# Changing a nanobody's interface with a Bacillaceae HPr domain

The target is an HPr domain-containing protein from Bacillaceae, possibly represented here by a single domain.

Target sequence: MVLKTIQLNRKSGLDSRAINQLVQVTSQFESDIYLTYNGHKVNCKSIMGVLSLAIPNNAEISLEASGSDDREALKQLIETIETLN

Starting nanobody (VHH): QVQLVESGGGLVQAGGSLRLSCAASGSISSIKVDGWYRQAPGKERELVAAIIVGSGTTYYADSVKGRFTISRDNAKNTVYLQMNSLKPEDTAVYYCAAYAIREDYQYWGQGTQVTVSS

Folding the sequences together gives this model.
């Protein structure tokens, strides 16, 4: 299991288009992947789950991956979020 | 438990319109997002539209943006999908879905067939 907390910047947030791209990336991995914001933890492979968090710009979020490919999954997720900036 | 019942599907000519309804009952206070998925023969199920309960913030797939509108009647706990300018490519079984954030669980309806003839 690997865990990373990241700070989103003000140019990017997790709008619906970004969430769709993020979920597409997470779906490529075998690991269980969760996103936590404001005390709520959701399956990061679910578009509706991530939408339910209503994550604003400049939010602090936590990403957690657990499985055989968890380190690569988390690395790709962070790269995806940085690219969406 | 949440139960979702879709209605409004049917056969329509290309360029026509249909309005789908999804009535929710049961433990509905836990629902945070309502959505519509579709599955065409031989294809994977895809999210078409979603709406966040409360804020009314919406999501649309690129293939339907500008043609479909999702809305919610909070008094009736009913979600609508207004489908305009329908194309044969929109032919699919449409499923209502609801995400309950506290349970981290997604409820599904049984589906309603939409067929768009050329």
């Amino acid at each position: 299991m690997v865990l990373k907390t990241i700070q989103l910047n003000r140019k990017s947030g997790l709008d619906s288009r970004a969430i769709n791209q993020l979920v597409q990336v997470t779906s490529q991995f075998e690991s269980d992947i969760y996103l936590t914001y404001n005390g709520h933890k959701v399956n990061c492979k679910s578009i509706m789950g991530v939408l339910s968090l209503a994550i604003p710009n400049n939010a602090e979020i936590s990403l957690e991956a657990s499985g055989s490919d968890d380190r690569e999954a988390l690395k790709q997720l962070i790269e995806t979020i940085e690219t969406l900036n | 438990q949440v139960q979702l019942v879709e209605s409004g599907g049917g056969l329509v000519q290309a360029g026509g319109s249909l309005r789908l309804s999804c009535a929710a009952s049961g433990s509905i206070s836990s629902i945070k997002v309502d959505g519509w998925y579709r599955q065409a023969p031989g294809k994977e199920r895809e999210l078409v539209a979603a709406i966040i309960v409360g804020s009314g913030t919406t999501y649309y797939a690129d293939s339907v943006k500008g043609r479909f509108t999702i809305s919610r009647d909070n008094a009736k706990n009913t979600v609508y999908l207004q489908m305009n300018s329908l194309k044969p490519e929109d032919t699919a079984v449409y499923y209502c879905a609801a995400y309950a954030i506290r349970e981290d669980y997604q409820y599904w309806g049984q589906g309603t067939q939409v067929t768009v003839s050329s």

Residues are numbered sequentially along each chain, not by an antibody scheme. The target's site combines helical residues (S16, N20, I47, M48, G49, L51, S52 and L53), strand residues (Y34 and H40 to N43) and S46 in a loop. All structures and outcomes here are computed, and none has been measured. Each design is built on the running best, initially the starting nanobody, and compared with it.

## V33S/A98W

When V33S/A98W is introduced into the starting nanobody, predicted binding is essentially unchanged. In CDR1, V33 rests against the target's M48 and S52, whereas serine gives up that packing for a hydrogen bond to S52. In CDR3, A98 only grazes the target's M48, and the much larger tryptophan finds no lasting contact. Binder I52 and I101 gain contact with the target's L51 and L53, respectively. The gains and losses may cancel, and neither change is kept.

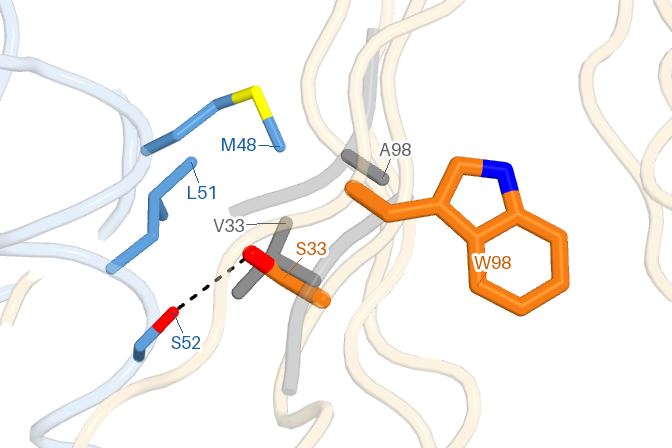
V33S/A98W near target M48, L51 and S52, with old side chains gray, new ones orange and target residues blue. Dashes in these pictures mark polar contacts in a single prediction; the discussion ignores those that don't recur across predictions.

## A50I/I52V/Y59F/Y99W

The binder with A50I/I52V/Y59F/Y99W is a far weaker predicted hit than the running best. Beforehand, CDR2's A50 and I52 skim the target's L51, Y59 meets its S16, and CDR3's Y99 lies across its V42, M48, G49 and S52. The variant cannot be placed reliably, so its contacts offer no explanation. Extra bulk at binder position 50 or 99 may crowd the interface.

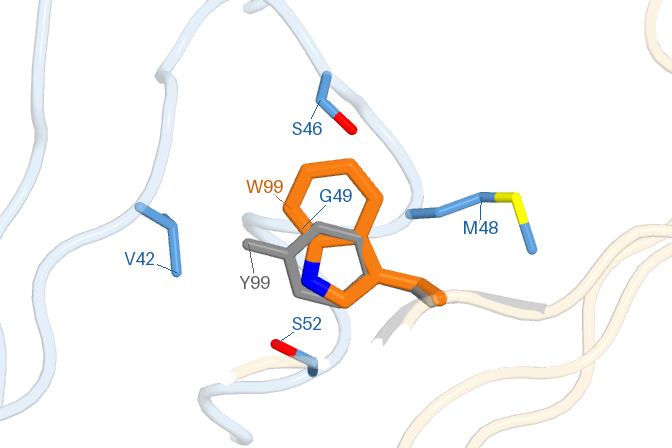
Y99W beside target V42, M48, G49 and S52.

## I52V

Next to the running best, the I52V variant is predicted to bind better. Although valine is one carbon shorter, it sits against the target's L51, which isoleucine only brushes. Binder V33 now reaches L51 too, Y59 meets the target's I47, and the backbone of T58 hydrogen-bonds to the target's S16. The smaller side chain probably lets CDR2 settle closer. I52V is carried forward.

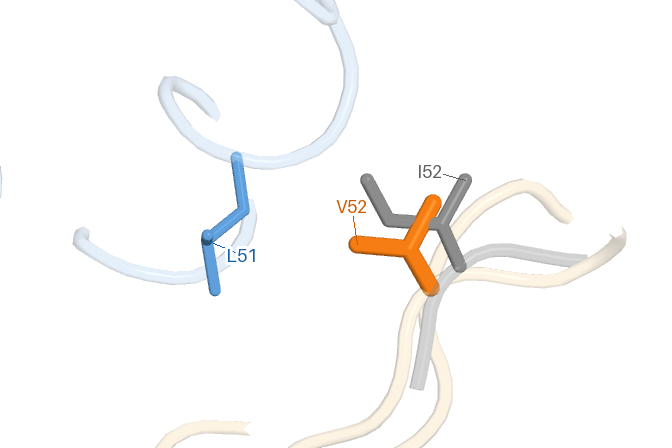
I52V next to target L51.

## K32R

Introducing K32R into the running best leaves predicted binding about the same. Lysine and arginine are both long and positively charged, and each leans on the target's S52 from CDR1. Arginine's additional hydrogen-bond donors find no partner here, and the change is not kept.

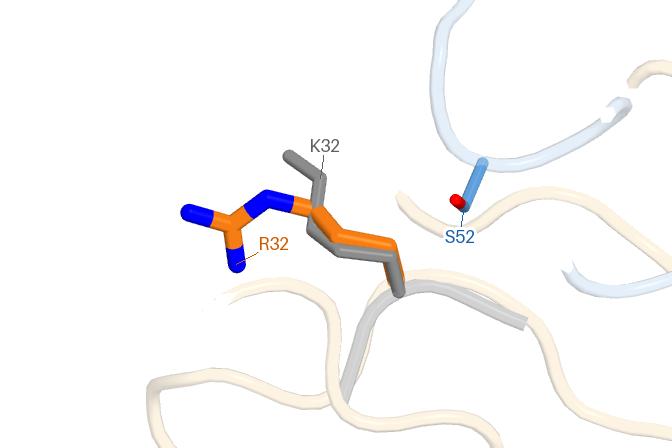
K32R next to target S52.

## V33I/A50V/I101Y/D104S

The binder with V33I/A50V/I101Y/D104S is predicted to be a much weaker hit. In the running best, V33 fits against the target's M48, L51 and S52, with A50 close by. I101 covers the target's H40, S52 and L53, while D104 grazes its K41 and N43. No trustworthy pose emerges for the variant. Enlarging positions 33, 50 and 101 together may overfill the interface, but no single change can be blamed.

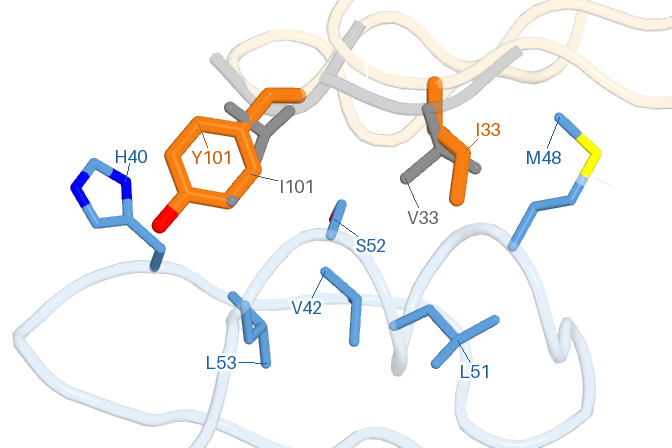
I101Y and V33I among target H40, M48, L51, S52 and L53.

## K32R/G35D/Y59A/I101F

Compared with the running best, the K32R/G35D/Y59A/I101F variant binds far worse in the prediction. Its pose is uncertain, leaving only the old contacts to reason from. K32R is neutral alone, so suspicion falls on the rest. G35D puts a charge near the target's nonpolar M48, Y59A removes the ring lying against its N20 and I47, and I101F brings a bulky ring to its H40, S52 and L53.

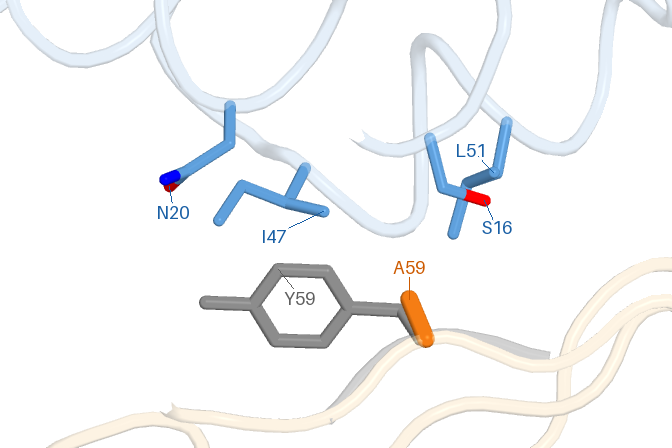
Y59A, laid onto the earlier design's pose, near target S16, N20 and I47.

## Q106N

With Q106N in the running best, predicted binding hardly moves. CDR3's Q106 lies against the target's M48, which the shorter asparagine scarcely reaches, and binder A97 also loses its contact with M48. These contacts appear to contribute little, and glutamine stays.

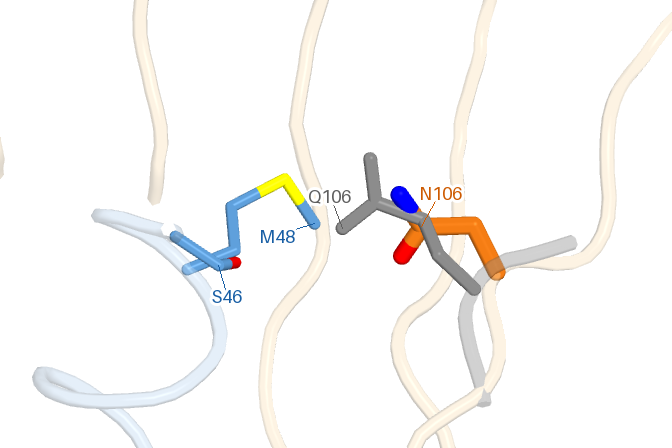
Q106N near target S46 and M48.

## K32R/Y99H

The binder with K32R/Y99H is a stronger predicted hit than the running best. R32 rests on the target's S52 as lysine does. H99 gives up tyrosine's contact with the target's V42, but stays against M48 and G49 and forms a hydrogen bond to S52. Binder D104 now meets V42 and hydrogen-bonds to the backbone of the target's N43.

Because K32R alone makes little difference, Y99H is the likely source of the gain. Its compact, polar ring suits a serine partner and may leave room for D104. Both changes are carried forward.

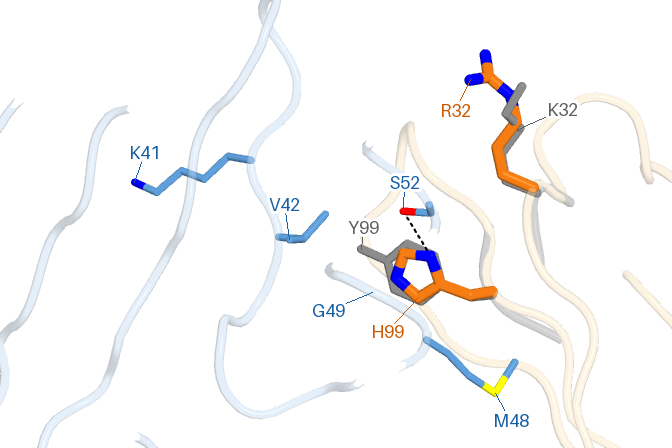
Y99H and K32R around target V42, M48, G49 and S52.

## I101V/Q106K

Next to the running best, the I101V/Q106K variant is predicted to bind far worse. Valine keeps isoleucine's contacts with the target's H40 and S52 but no longer reaches L53. Lysine lies against the target's M48 as glutamine does, though it adds a charge beside that nonpolar residue. Binder Y59 also slips off the target's S16. Either change could be responsible, and these modest shifts do not fully explain so large a drop.

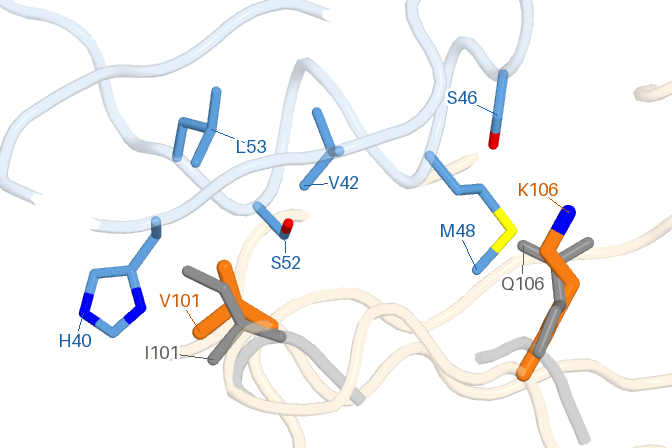
I101V and Q106K near target H40, M48, S52 and L53.

## R32K/Y59W/I101T/D104A

When R32K/Y59W/I101T/D104A is introduced, predicted binding is weakened. K32 still touches the target's S52, and W59 keeps its S16 and I47 but loses N20. T101 only skims the patch that isoleucine covers, A104 forfeits aspartate's hold on the target's V42 and N43, and binder H99 loses its hydrogen bond to S52. The loosening of CDR3 is a plausible cause.

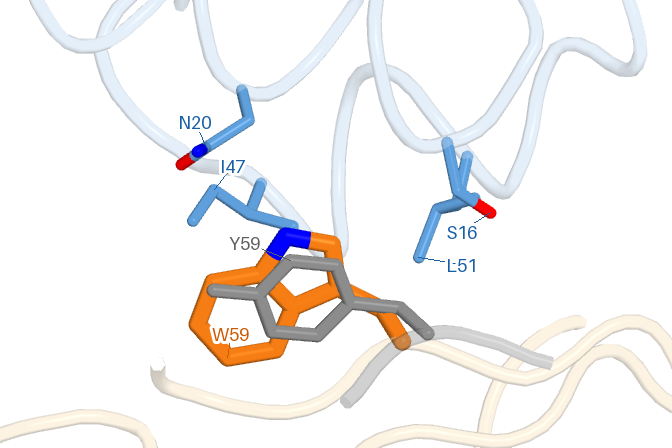
Y59W beside target S16, N20 and I47.

## R32K/V33Q/V52N/Y59I

The binder with R32K/V33Q/V52N/Y59I comes out as a far weaker predicted hit, with no dependable pose. Binder V33 and V52, which both contact the target's L51, become polar amides, and Y59 loses the ring that spans the target's S16, N20 and I47. Amides are costly to bury without hydrogen-bond partners, which may contribute.

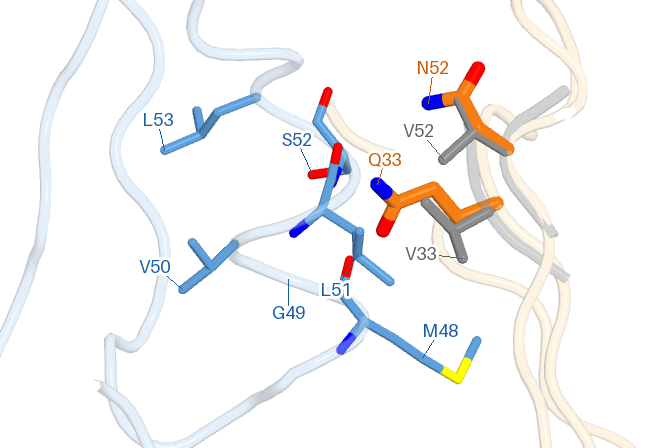
V33Q and V52N, laid onto the earlier design's pose, near target M48, L51 and S52.

## A97V/I101V

Against the running best, the A97V/I101V variant is expected to bind much worse. V97 touches the target's M48 as alanine does, but V101 has no persistent contact, whereas isoleucine reaches the target's H40, S52 and L53. Binder H99 loses its hydrogen bond to S52, and Q106 leaves M48. Added bulk at 97, shorter reach at 101, or both may unseat CDR3.

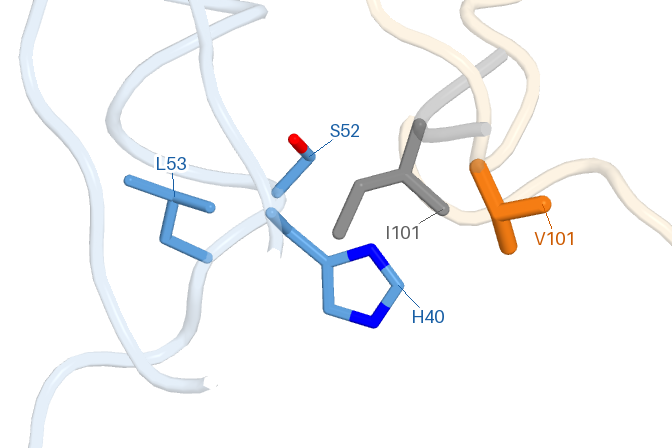
I101V near target H40, S52 and L53.

## G35F/V52N/Y59N/A98T

Introducing G35F/V52N/Y59N/A98T sharply weakens predicted binding. Binder G35 and A98, both at the fringe of the target's M48, grow larger. Asparagines replace the valine against the target's L51 and the tyrosine against its S16, N20 and I47. The variant's placement is too uncertain to show whether crowding or lost nonpolar contact matters more.

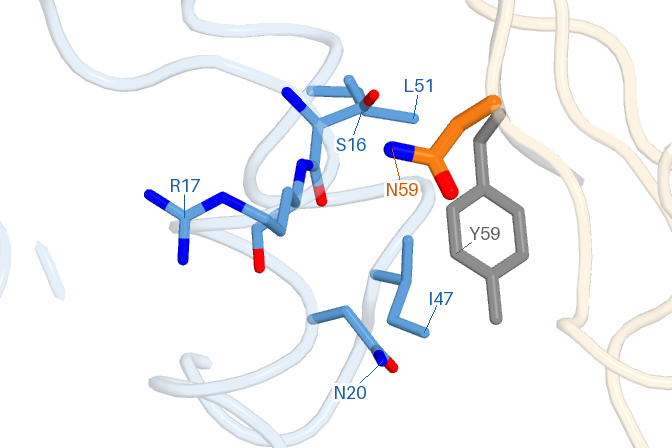
Y59N, laid onto the earlier design's pose, near target S16, N20 and I47.

## T58R/Y59F

The binder with T58R/Y59F is a comparable predicted hit to the running best. Position 58 hydrogen-bonds to the target's S16 through its backbone, so arginine preserves the bond. F59 covers the target's S16, N20 and I47 just as tyrosine does, suggesting that the hydroxyl is dispensable. Neither change is kept.

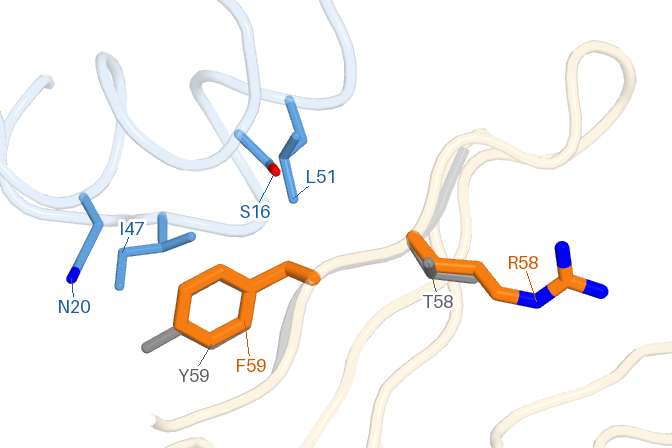
Y59F and T58R beside target S16, N20 and I47.

## S30G/D34M/V53L/Y59F

Next to the running best, the S30G/D34M/V53L/Y59F variant is predicted to bind better. Binder positions 30 and 53 have no stable target contact before or after, M34 grazes the target's M48 as aspartate does, and F59 keeps tyrosine's contacts. The gains appear elsewhere: binder R32 hydrogen-bonds to the backbone of the target's S52, and H99 nestles against that serine. The changes may subtly reshape the loops, but the contacts do not show which is responsible. All four are carried forward.

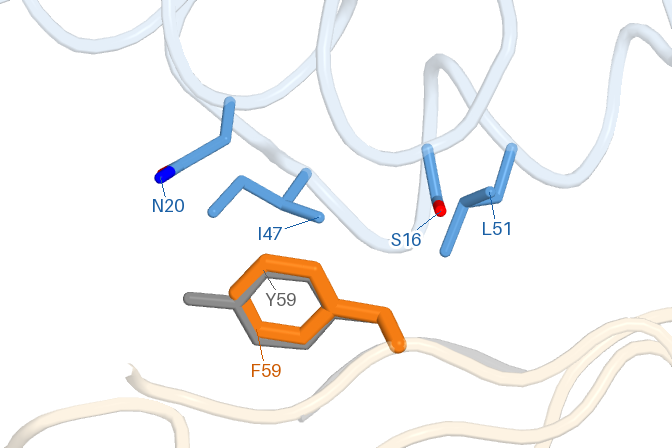
Y59F beside target S16, N20 and I47.

## I101V/R102L

When I101V/R102L is introduced into the running best, predicted binding is weakened. L102 settles against the target's H40, which arginine hardly touches. V101 retains the target's H40 and S52 but again falls short of L53. The new contact may not make up for the lost one, and neither change is kept.

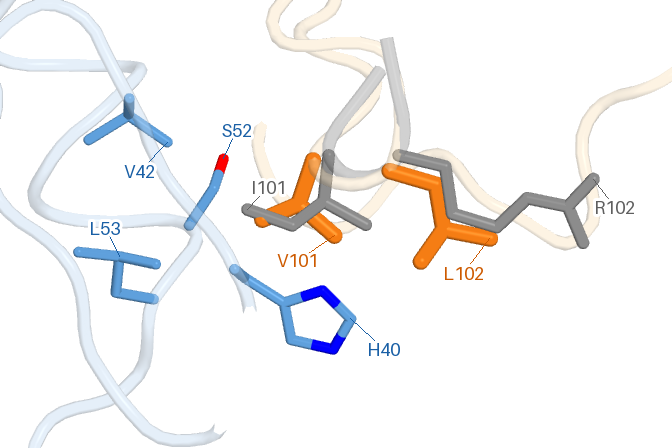
I101V and R102L near target H40, S52 and L53.

## The best design

The overall best carries S30G/K32R/D34M/I52V/V53L/Y59F/Y99H. It has a confidently modelled interface and is predicted to bind far better than the starting nanobody.

Final sequence: QVQLVESGGGLVQAGGSLRLSCAASGSISGIRVMGWYRQAPGKERELVAAIVLGSGTTFYADSVKGRFTISRDNAKNTVYLQMNSLKPEDTAVYYCAAHAIREDYQYWGQGTQVTVSS

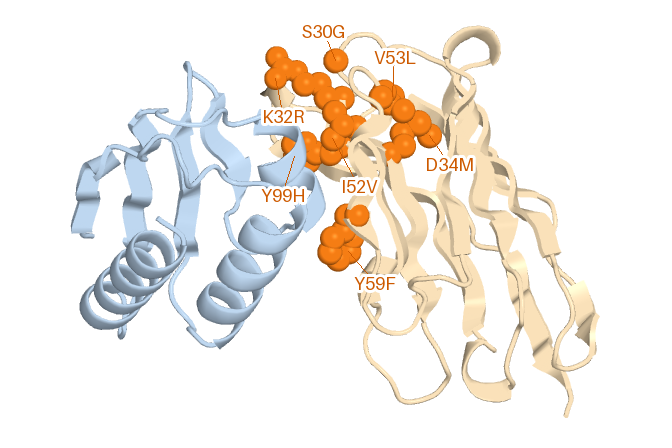
The whole final complex, with the target pale blue, the binder pale orange and side chains that differ from the start as orange spheres.

## What this target wants from a binder

The predictions favor a close, largely nonpolar fit around the target's I47, M48 and L51. Binder V33, framework Y37 and L47, and CDR3's A97, H99 and Q106 surround M48, while valine at binder position 52 suits L51 better than isoleucine does. Position 59 appears to need an aromatic ring against the target's S16, N20 and I47, with phenylalanine or tyrosine both serving.

Hydrogen bonds complete the favored interface: binder H99 to the target's S52, R32 to that serine's backbone, D104 to the backbone of the target's N43, and the backbone of T58 to the target's S16. Isoleucine is the preferred residue at binder position 101, where it spans the target's H40, S52 and L53. Every design that replaces it fares worse, although each also carries other changes.

The predictions argue against larger side chains at binder positions 35, 50 and 97, tryptophan at 99, asparagine at 52, and loss of the ring at 59. These warnings all come from combined changes, so each is less certain than the preference for V52, which is tested alone.